# Side-chain replacements in a minibinder against a DUF2622 protein

The target was a DUF2622 domain-containing protein from Paraburkholderia, possibly a single domain of it. Its binding site spanned helical surfaces and neighboring loops, facing the first two helices of a 78-residue minibinder.

Target sequence: MSRFITRVELYGTPSRQDYDNLHAAMEVRGFARTIRGDNGTVYKLPTATYYGEGLLTPEQVRQQAANAAFSVWNSCAVFTCEAMDSSWSGLELA

Starting design: SEKEIYAAAKAFFNRLPNVFNAVDAKAAANGGKNSKLAKSLYASASTLRKDIVRLLKGKISVKKLDRRFKAVEKKLKQ

The predicted pose of the binder on its target:
Amino acid sequence: MSRFITRVELYGTPSRQDYDNLHAAMEVRGFARTIRGDNGTVYKLPTATYYGEGLLTPEQVRQQAANAAFSVWNSCAVFTCEAMDSSWSGLELA
Amino acid sequence: SEKEIYAAAKAFFNRLPNVFNAVDAKAAANGGKNSKLAKSLYASASTLRKDIVRLLKGKISVKKLDRRFKAVEKKLKQ
């Protein structure tokens, strides 16, 4: 299965509740706020950054994320990249 | 065969966006996304997504998953 990293930016002055609503809308569609390392340790991704898997193109994944984000906030950017490999530092444990 | 299972899983993944769009529409028409109906429908759609992963792991058949998709899609048309 292909792996995807998606970042959502809510423009303007979104509240904490708006971000909580975004996370819930993303989660039901399979966008996780965590990522698993090679040793099985689970880390929290940065704010409004999501990990997902699927048999989909990056365009299809981006569209699903955009639908979720738009259901909460009507001024947002969505960026999706298919990840062949990933690396990180400074993330909190989940 | 593995090729047939993979092709079926890909087709099911491609059906999911329309399912979620239909849940969104039904929620908007029936008291919002926090209503009991909406929460139940989102949970059903989320389960369909998890079932595609189970199909790839050999834990559910194509026929059974197709029946589950059709059942959710039928609720969304009512």

Every structure and binding outcome here was computed, and none was measured. Each round modified the running best and was compared with it; only improvements were carried forward.

## Round 1: Lys33 to Arg

Binder loop residue Lys33, hydrogen-bonded to the backbone of target Ser71, became Arg. Edited this way, the binder was predicted to bind more strongly and became the running best. Arg kept the bond and also lay against target Asn21, perhaps helped by its broad guanidinium group.

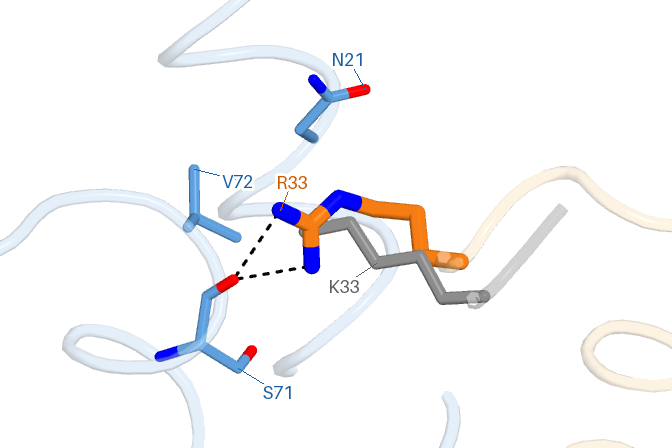
Lys33 to Arg near target Asn21, Ser71 and Val72, with the old side chain gray, the new one orange and target residues blue. In every panel, a dashed line is a polar contact in that particular model; a bond that most other predictions lack is treated as absent in the text.

## Round 2: Phe13 to Ser, Asn34 to Leu

Phe13 in helix 1, covering target Met1, Gly54, Leu55 and Leu56, became Ser; loop residue Asn34, without steady contacts, became Leu. The pair amounted to a predicted upgrade and was kept. Ser only grazed the two leucines, and Leu34 made no steady contact. Binder Arg49 traded backbone hydrogen bonds with target Arg29 and Glu53 for one with Val28, suggesting that removing the ring let the binder settle differently, although neither replacement was isolated.

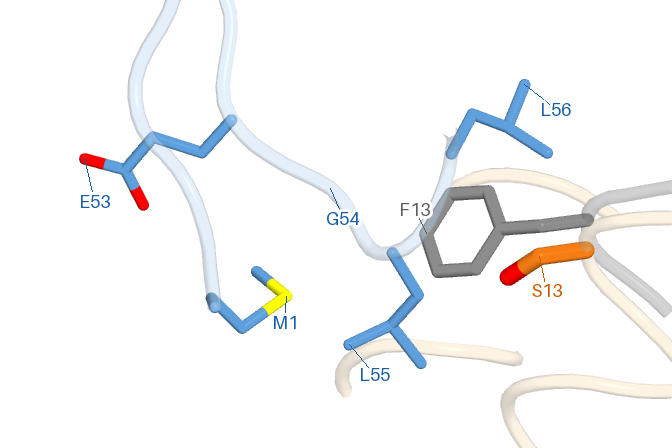
Phe13 to Ser near target Met1, Gly54, Leu55 and Leu56.

## Round 3: Asn14 to Gly, Arg49 to Phe

Asn14, hydrogen-bonded to target Gln60, became Gly. Arg49 in helix 2, bonded to the target's Val28 backbone and lying along Arg29 and Gly30, became Phe. These swaps left a much weaker predicted binder. Both hydrogen bonds disappeared, and Phe retained only the Gly30 contact. Glycine may also have loosened helix 1.

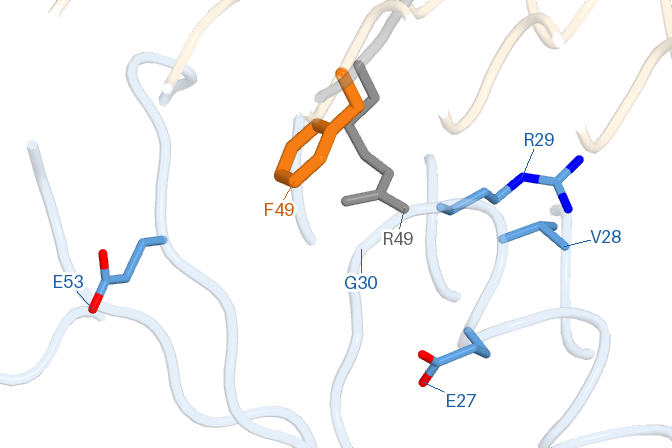
Arg49 to Phe near target Val28, Arg29 and Gly30.

## Round 4: Phe20 to Ile

Phe20 in helix 1, resting against target Val28 and Arg29, became Ile. With Ile introduced, predicted affinity fell. It reached only Arg29, while binder Ser46 lost Val28 and binder Asn21 lost its bond to target Asn67. The flat ring probably filled this space better and steadied neighboring contacts.

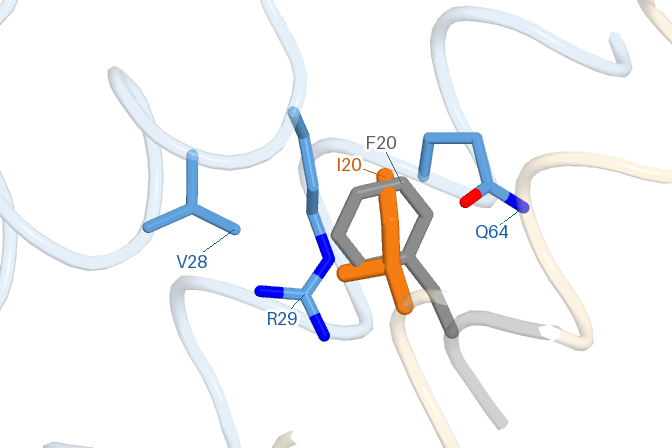
Phe20 to Ile near target Val28, Arg29 and Gln64.

## Round 5: Pro17 to Val, Val23 to Ile, Arg33 to Pro, Val62 to Ala

Pro17, touching target Gln64, became Val, and Arg33, by then only skimming target Asn21, Ser71 and Val72, became Pro. Val23 and Val62, neither in steady contact, became Ile and Ala. Owing to these replacements, the modelled complex strengthened, giving a new running best.

Val17 touched target Leu56 as well as Gln64, Pro33 rested on Ser71, and binder Asn21 gained a hydrogen bond to Gln64. Removing proline from a helix and adding one to a loop may have steadied both, but individual contributions were unresolved.

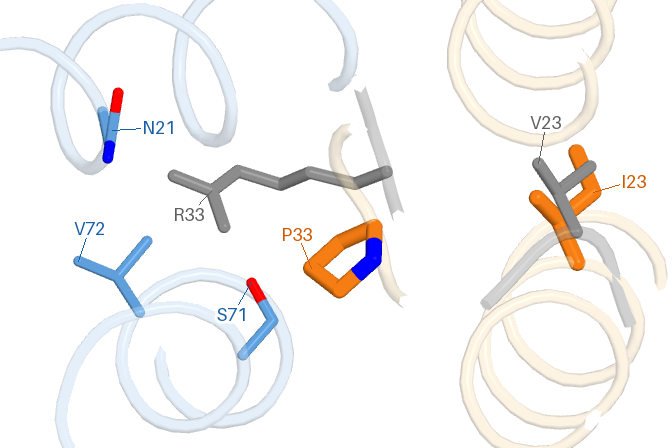
Arg33 to Pro and Val23 to Ile, with target Asn21, Ser71 and Val72.

## Round 6: Ser13 to Met, Val53 to Tyr

Ser13, now against target Leu56, became Met; Val53 in helix 2, without steady contacts, became Tyr. So edited, the binder was expected to bind less strongly. Met reached target Leu55 and Leu56, and Tyr touched Met1 and bonded to the Glu53 backbone. However, binder Arg49 lost its Val28 bond and binder Leu56 lost target Met1, so the added bulk may have displaced more useful contacts.

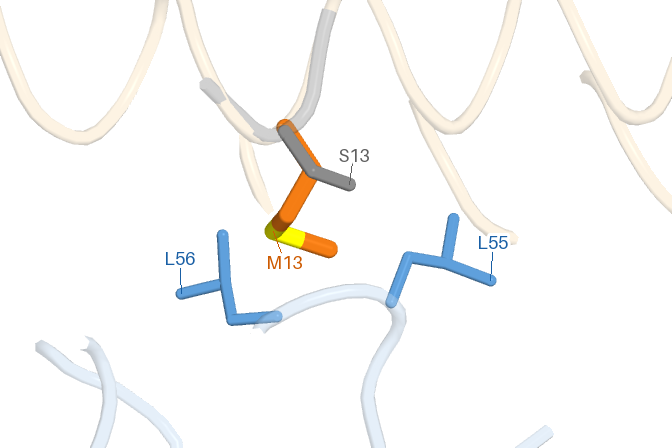
Ser13 to Met near target Leu55 and Leu56.

## Round 7: Ala9 to Phe

Ala9 in helix 1, grazing target Leu55, became Phe. This counted as a large downgrade in predicted binding. The ring met target Met1 and Leu55, but binder Ser13 and Leu56 lost their contacts, as though it had wedged the surfaces apart.

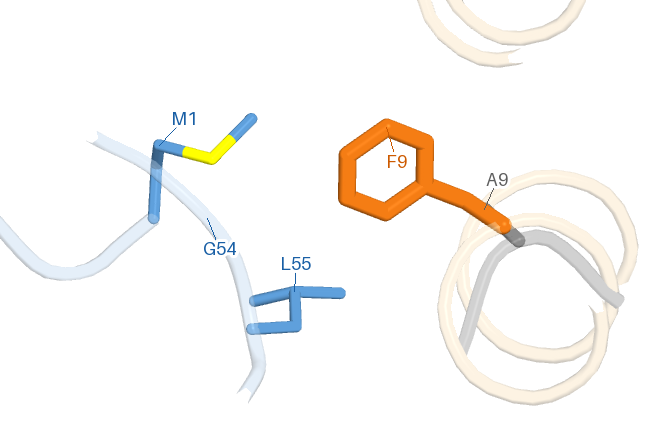
Ala9 to Phe near target Met1, Gly54 and Leu55.

## Round 8: Asp24 to Glu, Leu56 to Gln

Asp24 in helix 1, salt-bridged to target Arg29, became Glu; binder Leu56 in helix 2, against target Met1, became Gln. The swaps produced a far weaker predicted binder. Glu kept the bridge and added a bond to target Asn67, whereas Gln only brushed Met1 and Leu55. Lost hydrophobic packing or the longer acid could have been responsible.

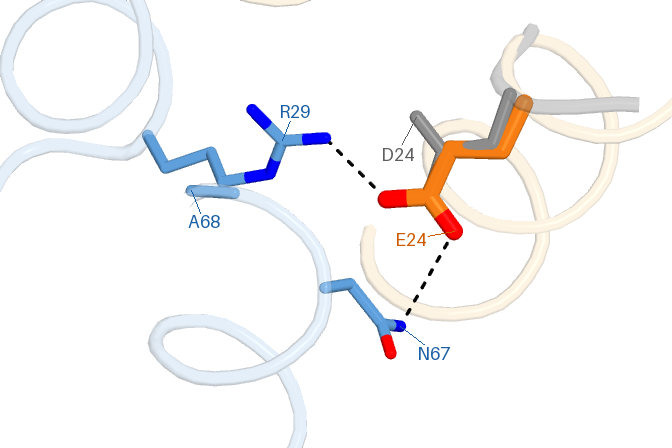
Asp24 to Glu near target Arg29, Asn67 and Ala68.

## Round 9: Ala9 to Leu

Ala9, at the edge of target Leu55, became Leu. With this replacement, computed affinity dropped. Leu made fuller contact with Leu55, but binder Tyr42 lost target Val28. As with Phe, a larger side chain here seemed to disturb the fit elsewhere.

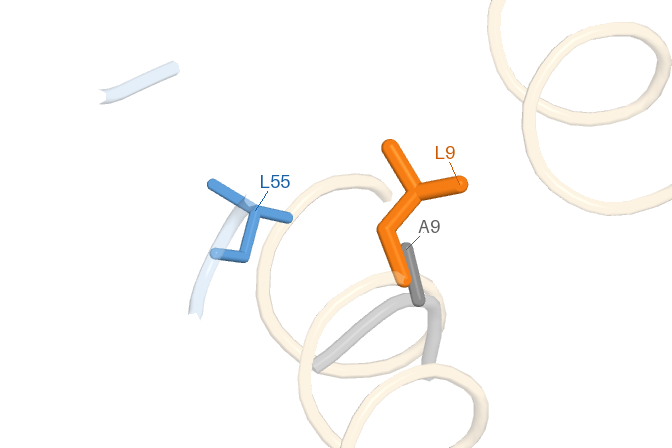
Ala9 to Leu beside target Leu55.

## Round 10: Tyr42 to Leu, Arg49 to Met

Tyr42 in helix 2, against target Val28, became Leu, and Arg49, bonded to that residue's backbone, became Met. Owing to the pair, the predicted complex weakened. Both retained their packing partners, but Met could not donate the hydrogen bond, and binder Phe20 lost Val28. Nonpolar contact alone was apparently insufficient.

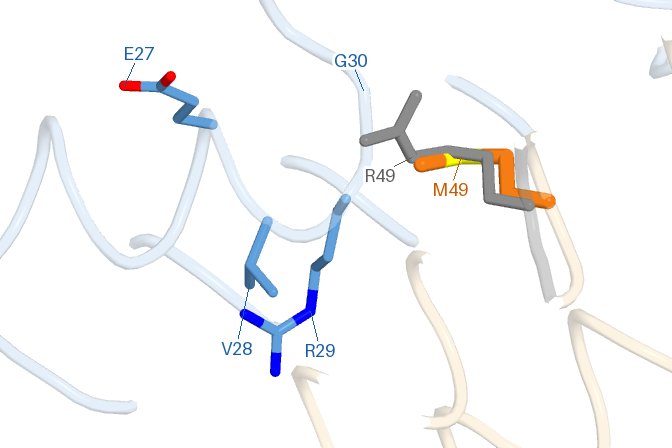
Arg49 to Met near target Val28, Arg29 and Gly30.

## Round 11: Ser46 to Val

Ser46 in helix 2, touching target Val28 and hydrogen-bonded to its backbone, became Val. With this single edit, the binder was predicted to bind much less strongly. Val kept the contact without the bond, and binder Pro33 lost target Ser71. A small hydroxyl probably suited this backbone better than a branched hydrocarbon.

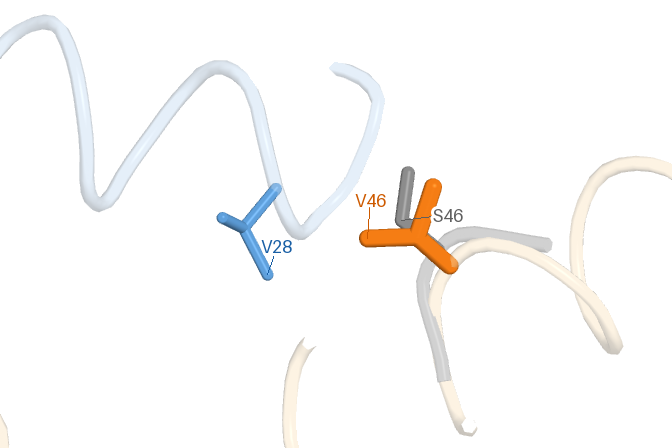
Ser46 to Val beside target Val28.

## Round 12: Ala9 to Ile, Asp24 to Arg, Leu34 to Asp, Leu56 to Ile

Ala9 and Leu34, grazing target Leu55 and Asn21 respectively, became Ile and Asp. Asp24, paired with target Arg29, became Arg, and binder Leu56, against target Met1, became Ile. The set was a severe predicted downgrade, and the binder could not be placed reliably. Repulsion between Arg24 and target Arg29 was one plausible cause.

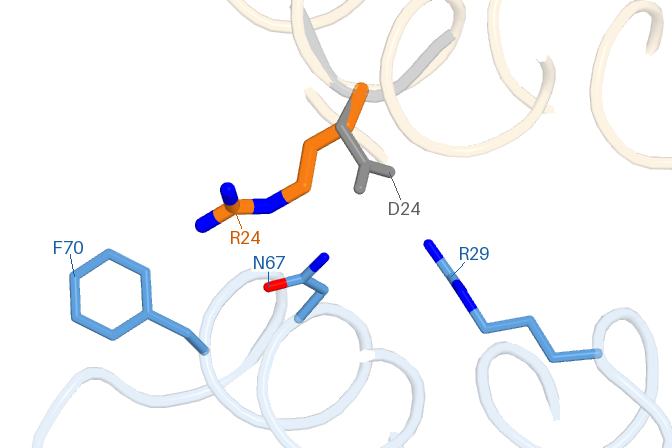
Asp24 to Arg, laid onto the earlier design's pose, near target Arg29, Asn67 and Phe70.

## Round 13: Asn14 to Leu

Asn14, the partner of target Gln60, became Leu. Swapping it in left an about equally good predicted binder, so Asn was retained. Leu rested against target Leu56, perhaps offsetting the lost Gln60 bond and the contacts shed by binder Ser13 and Asn21. The Gln60 bond thus appeared replaceable.

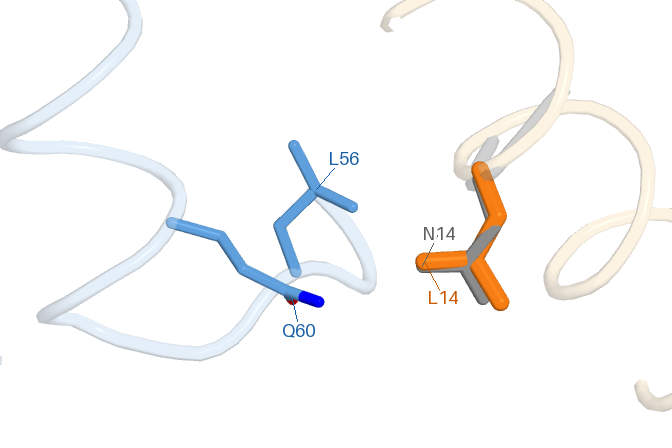
Asn14 to Leu near target Leu56 and Gln60.

## Round 14: Tyr6 to Gln, Pro33 to Met, Leu34 to Lys, Leu56 to Ile

Tyr6, against target Leu55, became Gln, and binder Leu56, against target Met1, became Ile. In the loop, Pro33, on target Ser71, became Met, and Leu34, skimming target Asn21, became Lys. With these introduced, predicted affinity declined. Met33 additionally reached target Ala25 and Lys34 bonded to Asn21, but Gln6 and Ile56 made only glancing contacts. The loop's gains may not have repaid the looser hydrophobic packing.

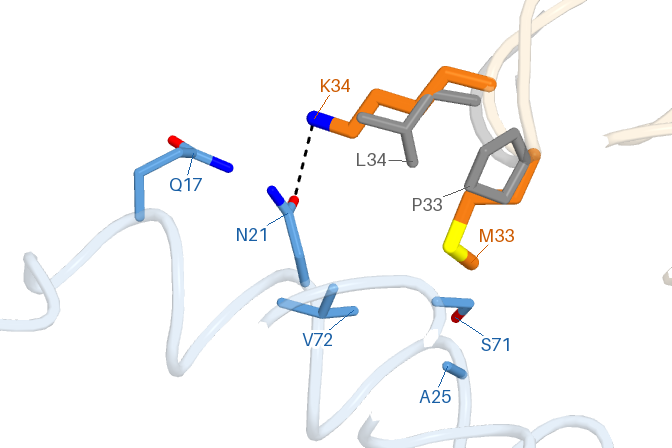
Pro33 to Met and Leu34 to Lys near target Asn21, Ala25 and Ser71.

## Round 15: Phe20 to Leu, Leu34 to Tyr, Tyr42 to Arg, Arg49 to Asn

Phe20, Tyr42 and Arg49, all contacting target Val28, became Leu, Arg and Asn; Leu34, grazing target Asn21, became Tyr. Owing to these changes, the modelled complex weakened sharply. No dependable arrangement emerged, possibly because so much of the surface around Val28 changed together.

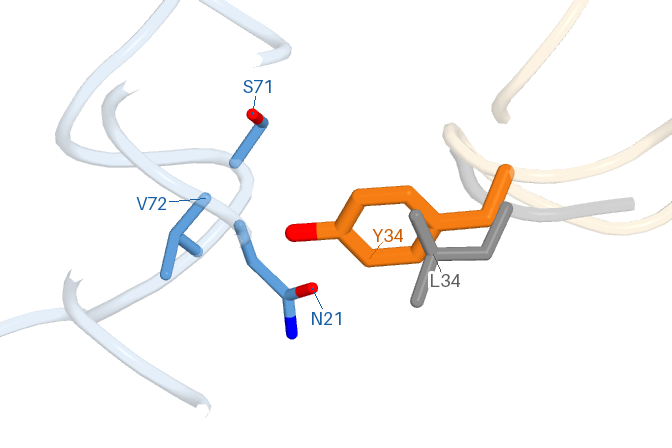
Leu34 to Tyr near target Asn21, Ser71 and Val72.

## Round 16: Phe20 to Lys, Asn21 to Val, Arg49 to His, Leu56 to Glu

Phe20 and Arg49, both against target Val28 and Arg29, became Lys and His. Binder Asn21, bonded to target Gln64 and Asn67, became Val, and binder Leu56, on target Met1, became Glu. Thus edited, the binder was expected to bind far less strongly.

Lys bonded to target Gln64 and the Arg29 backbone, Val made no steady contact, His drifted toward Glu53 and Gly54, and Glu met Leu55. Binder positions 20, 46 and 49 all lost Val28, which the new contacts apparently could not offset.

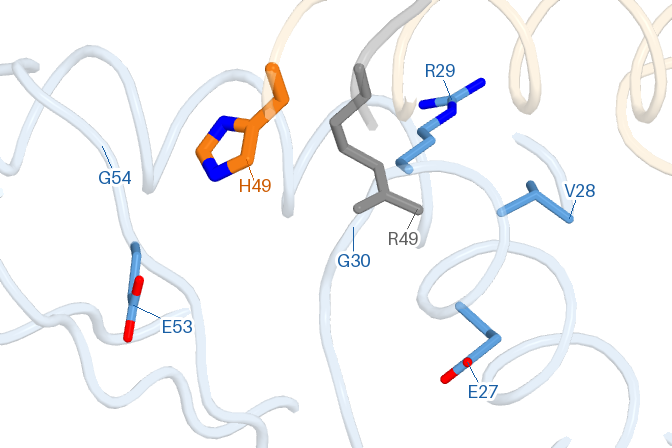
Arg49 to His near target Val28, Arg29, Gly30, Glu53 and Gly54.

## Round 17: Asp24 to Leu, Arg49 to Tyr

Asp24, salt-bridged to target Arg29, became Leu; Arg49, bonded to the target's Val28 backbone, became Tyr. Together they were a major downgrade in predicted binding, with no reliable placement of the binder. Removing both charged side chains may have left too little to orient the helices.

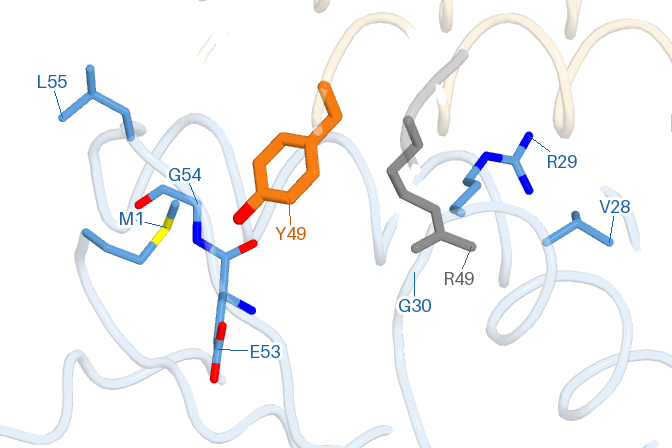
Arg49 to Tyr near target Val28, Arg29, Gly30 and Glu53.

## Round 18: Asn21 to Asp

Binder Asn21, hydrogen-bonded to target Gln64 and Asn67, became Asp. The swap left predicted binding about the same and was not kept. Asp only brushed both partners, suggesting that these bonds contributed little on balance.

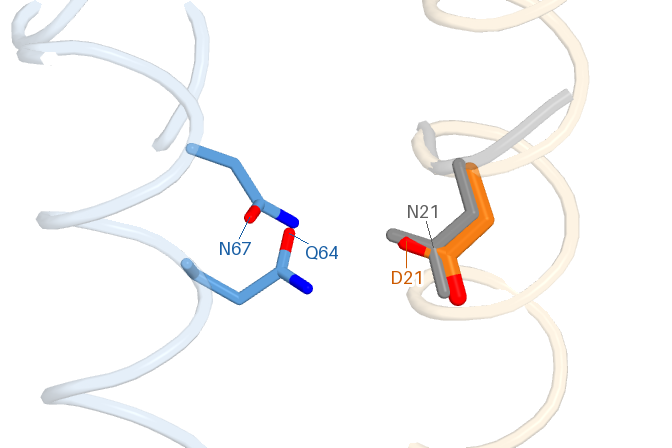
Asn21 to Asp near target Gln64 and Asn67.

## The final design and what the target favored

The best design came from round 5. It carried Ser13, Val17, Ile23, Pro33, Leu34 and Ala62, had a confidently modelled interface, and was predicted to bind far better than the start.

Final design: SEKEIYAAAKAFSNRLVNVFNAIDAKAAANGGPLSKLAKSLYASASTLRKDIVRLLKGKISAKKLDRRFKAVEKKLKQ

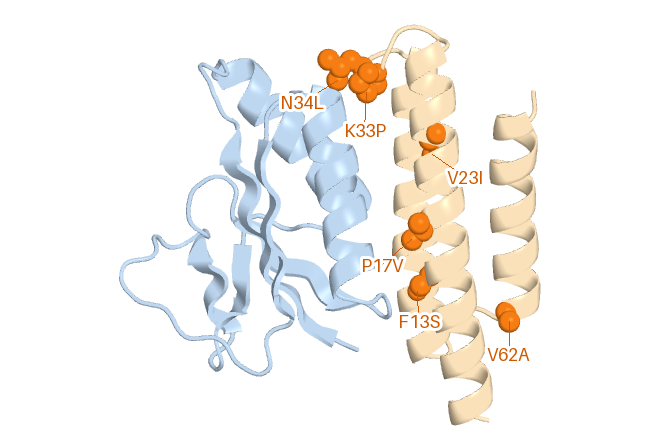
The final complex, with the target pale blue, the binder pale orange and side chains differing from the start as orange spheres.

The predictions favored a close fit around target Val28, Arg29 and Gly30. Single replacements supported an aromatic ring at binder position 20 and a small hydrogen-bond donor at 46. Designs also fared best with Tyr42 against Val28, Arg49 bonding to its backbone and Asp24 opposite Arg29, although these were changed only in combinations.

At target Met1, Leu55 and Leu56, the favored designs had hydrophobic contact from binder Tyr6, Val17 and Leu56, with small residues at 9 and 13. Pro33 sat against target Ser71, while binder positions 14 and 21 each tolerated losing their hydrogen bonds. The predictions argued against bulk at position 9, loss of the Val28 backbone bonds and, less certainly, a positive or nonpolar side chain at 24. New contacts often failed to help when established ones were lost.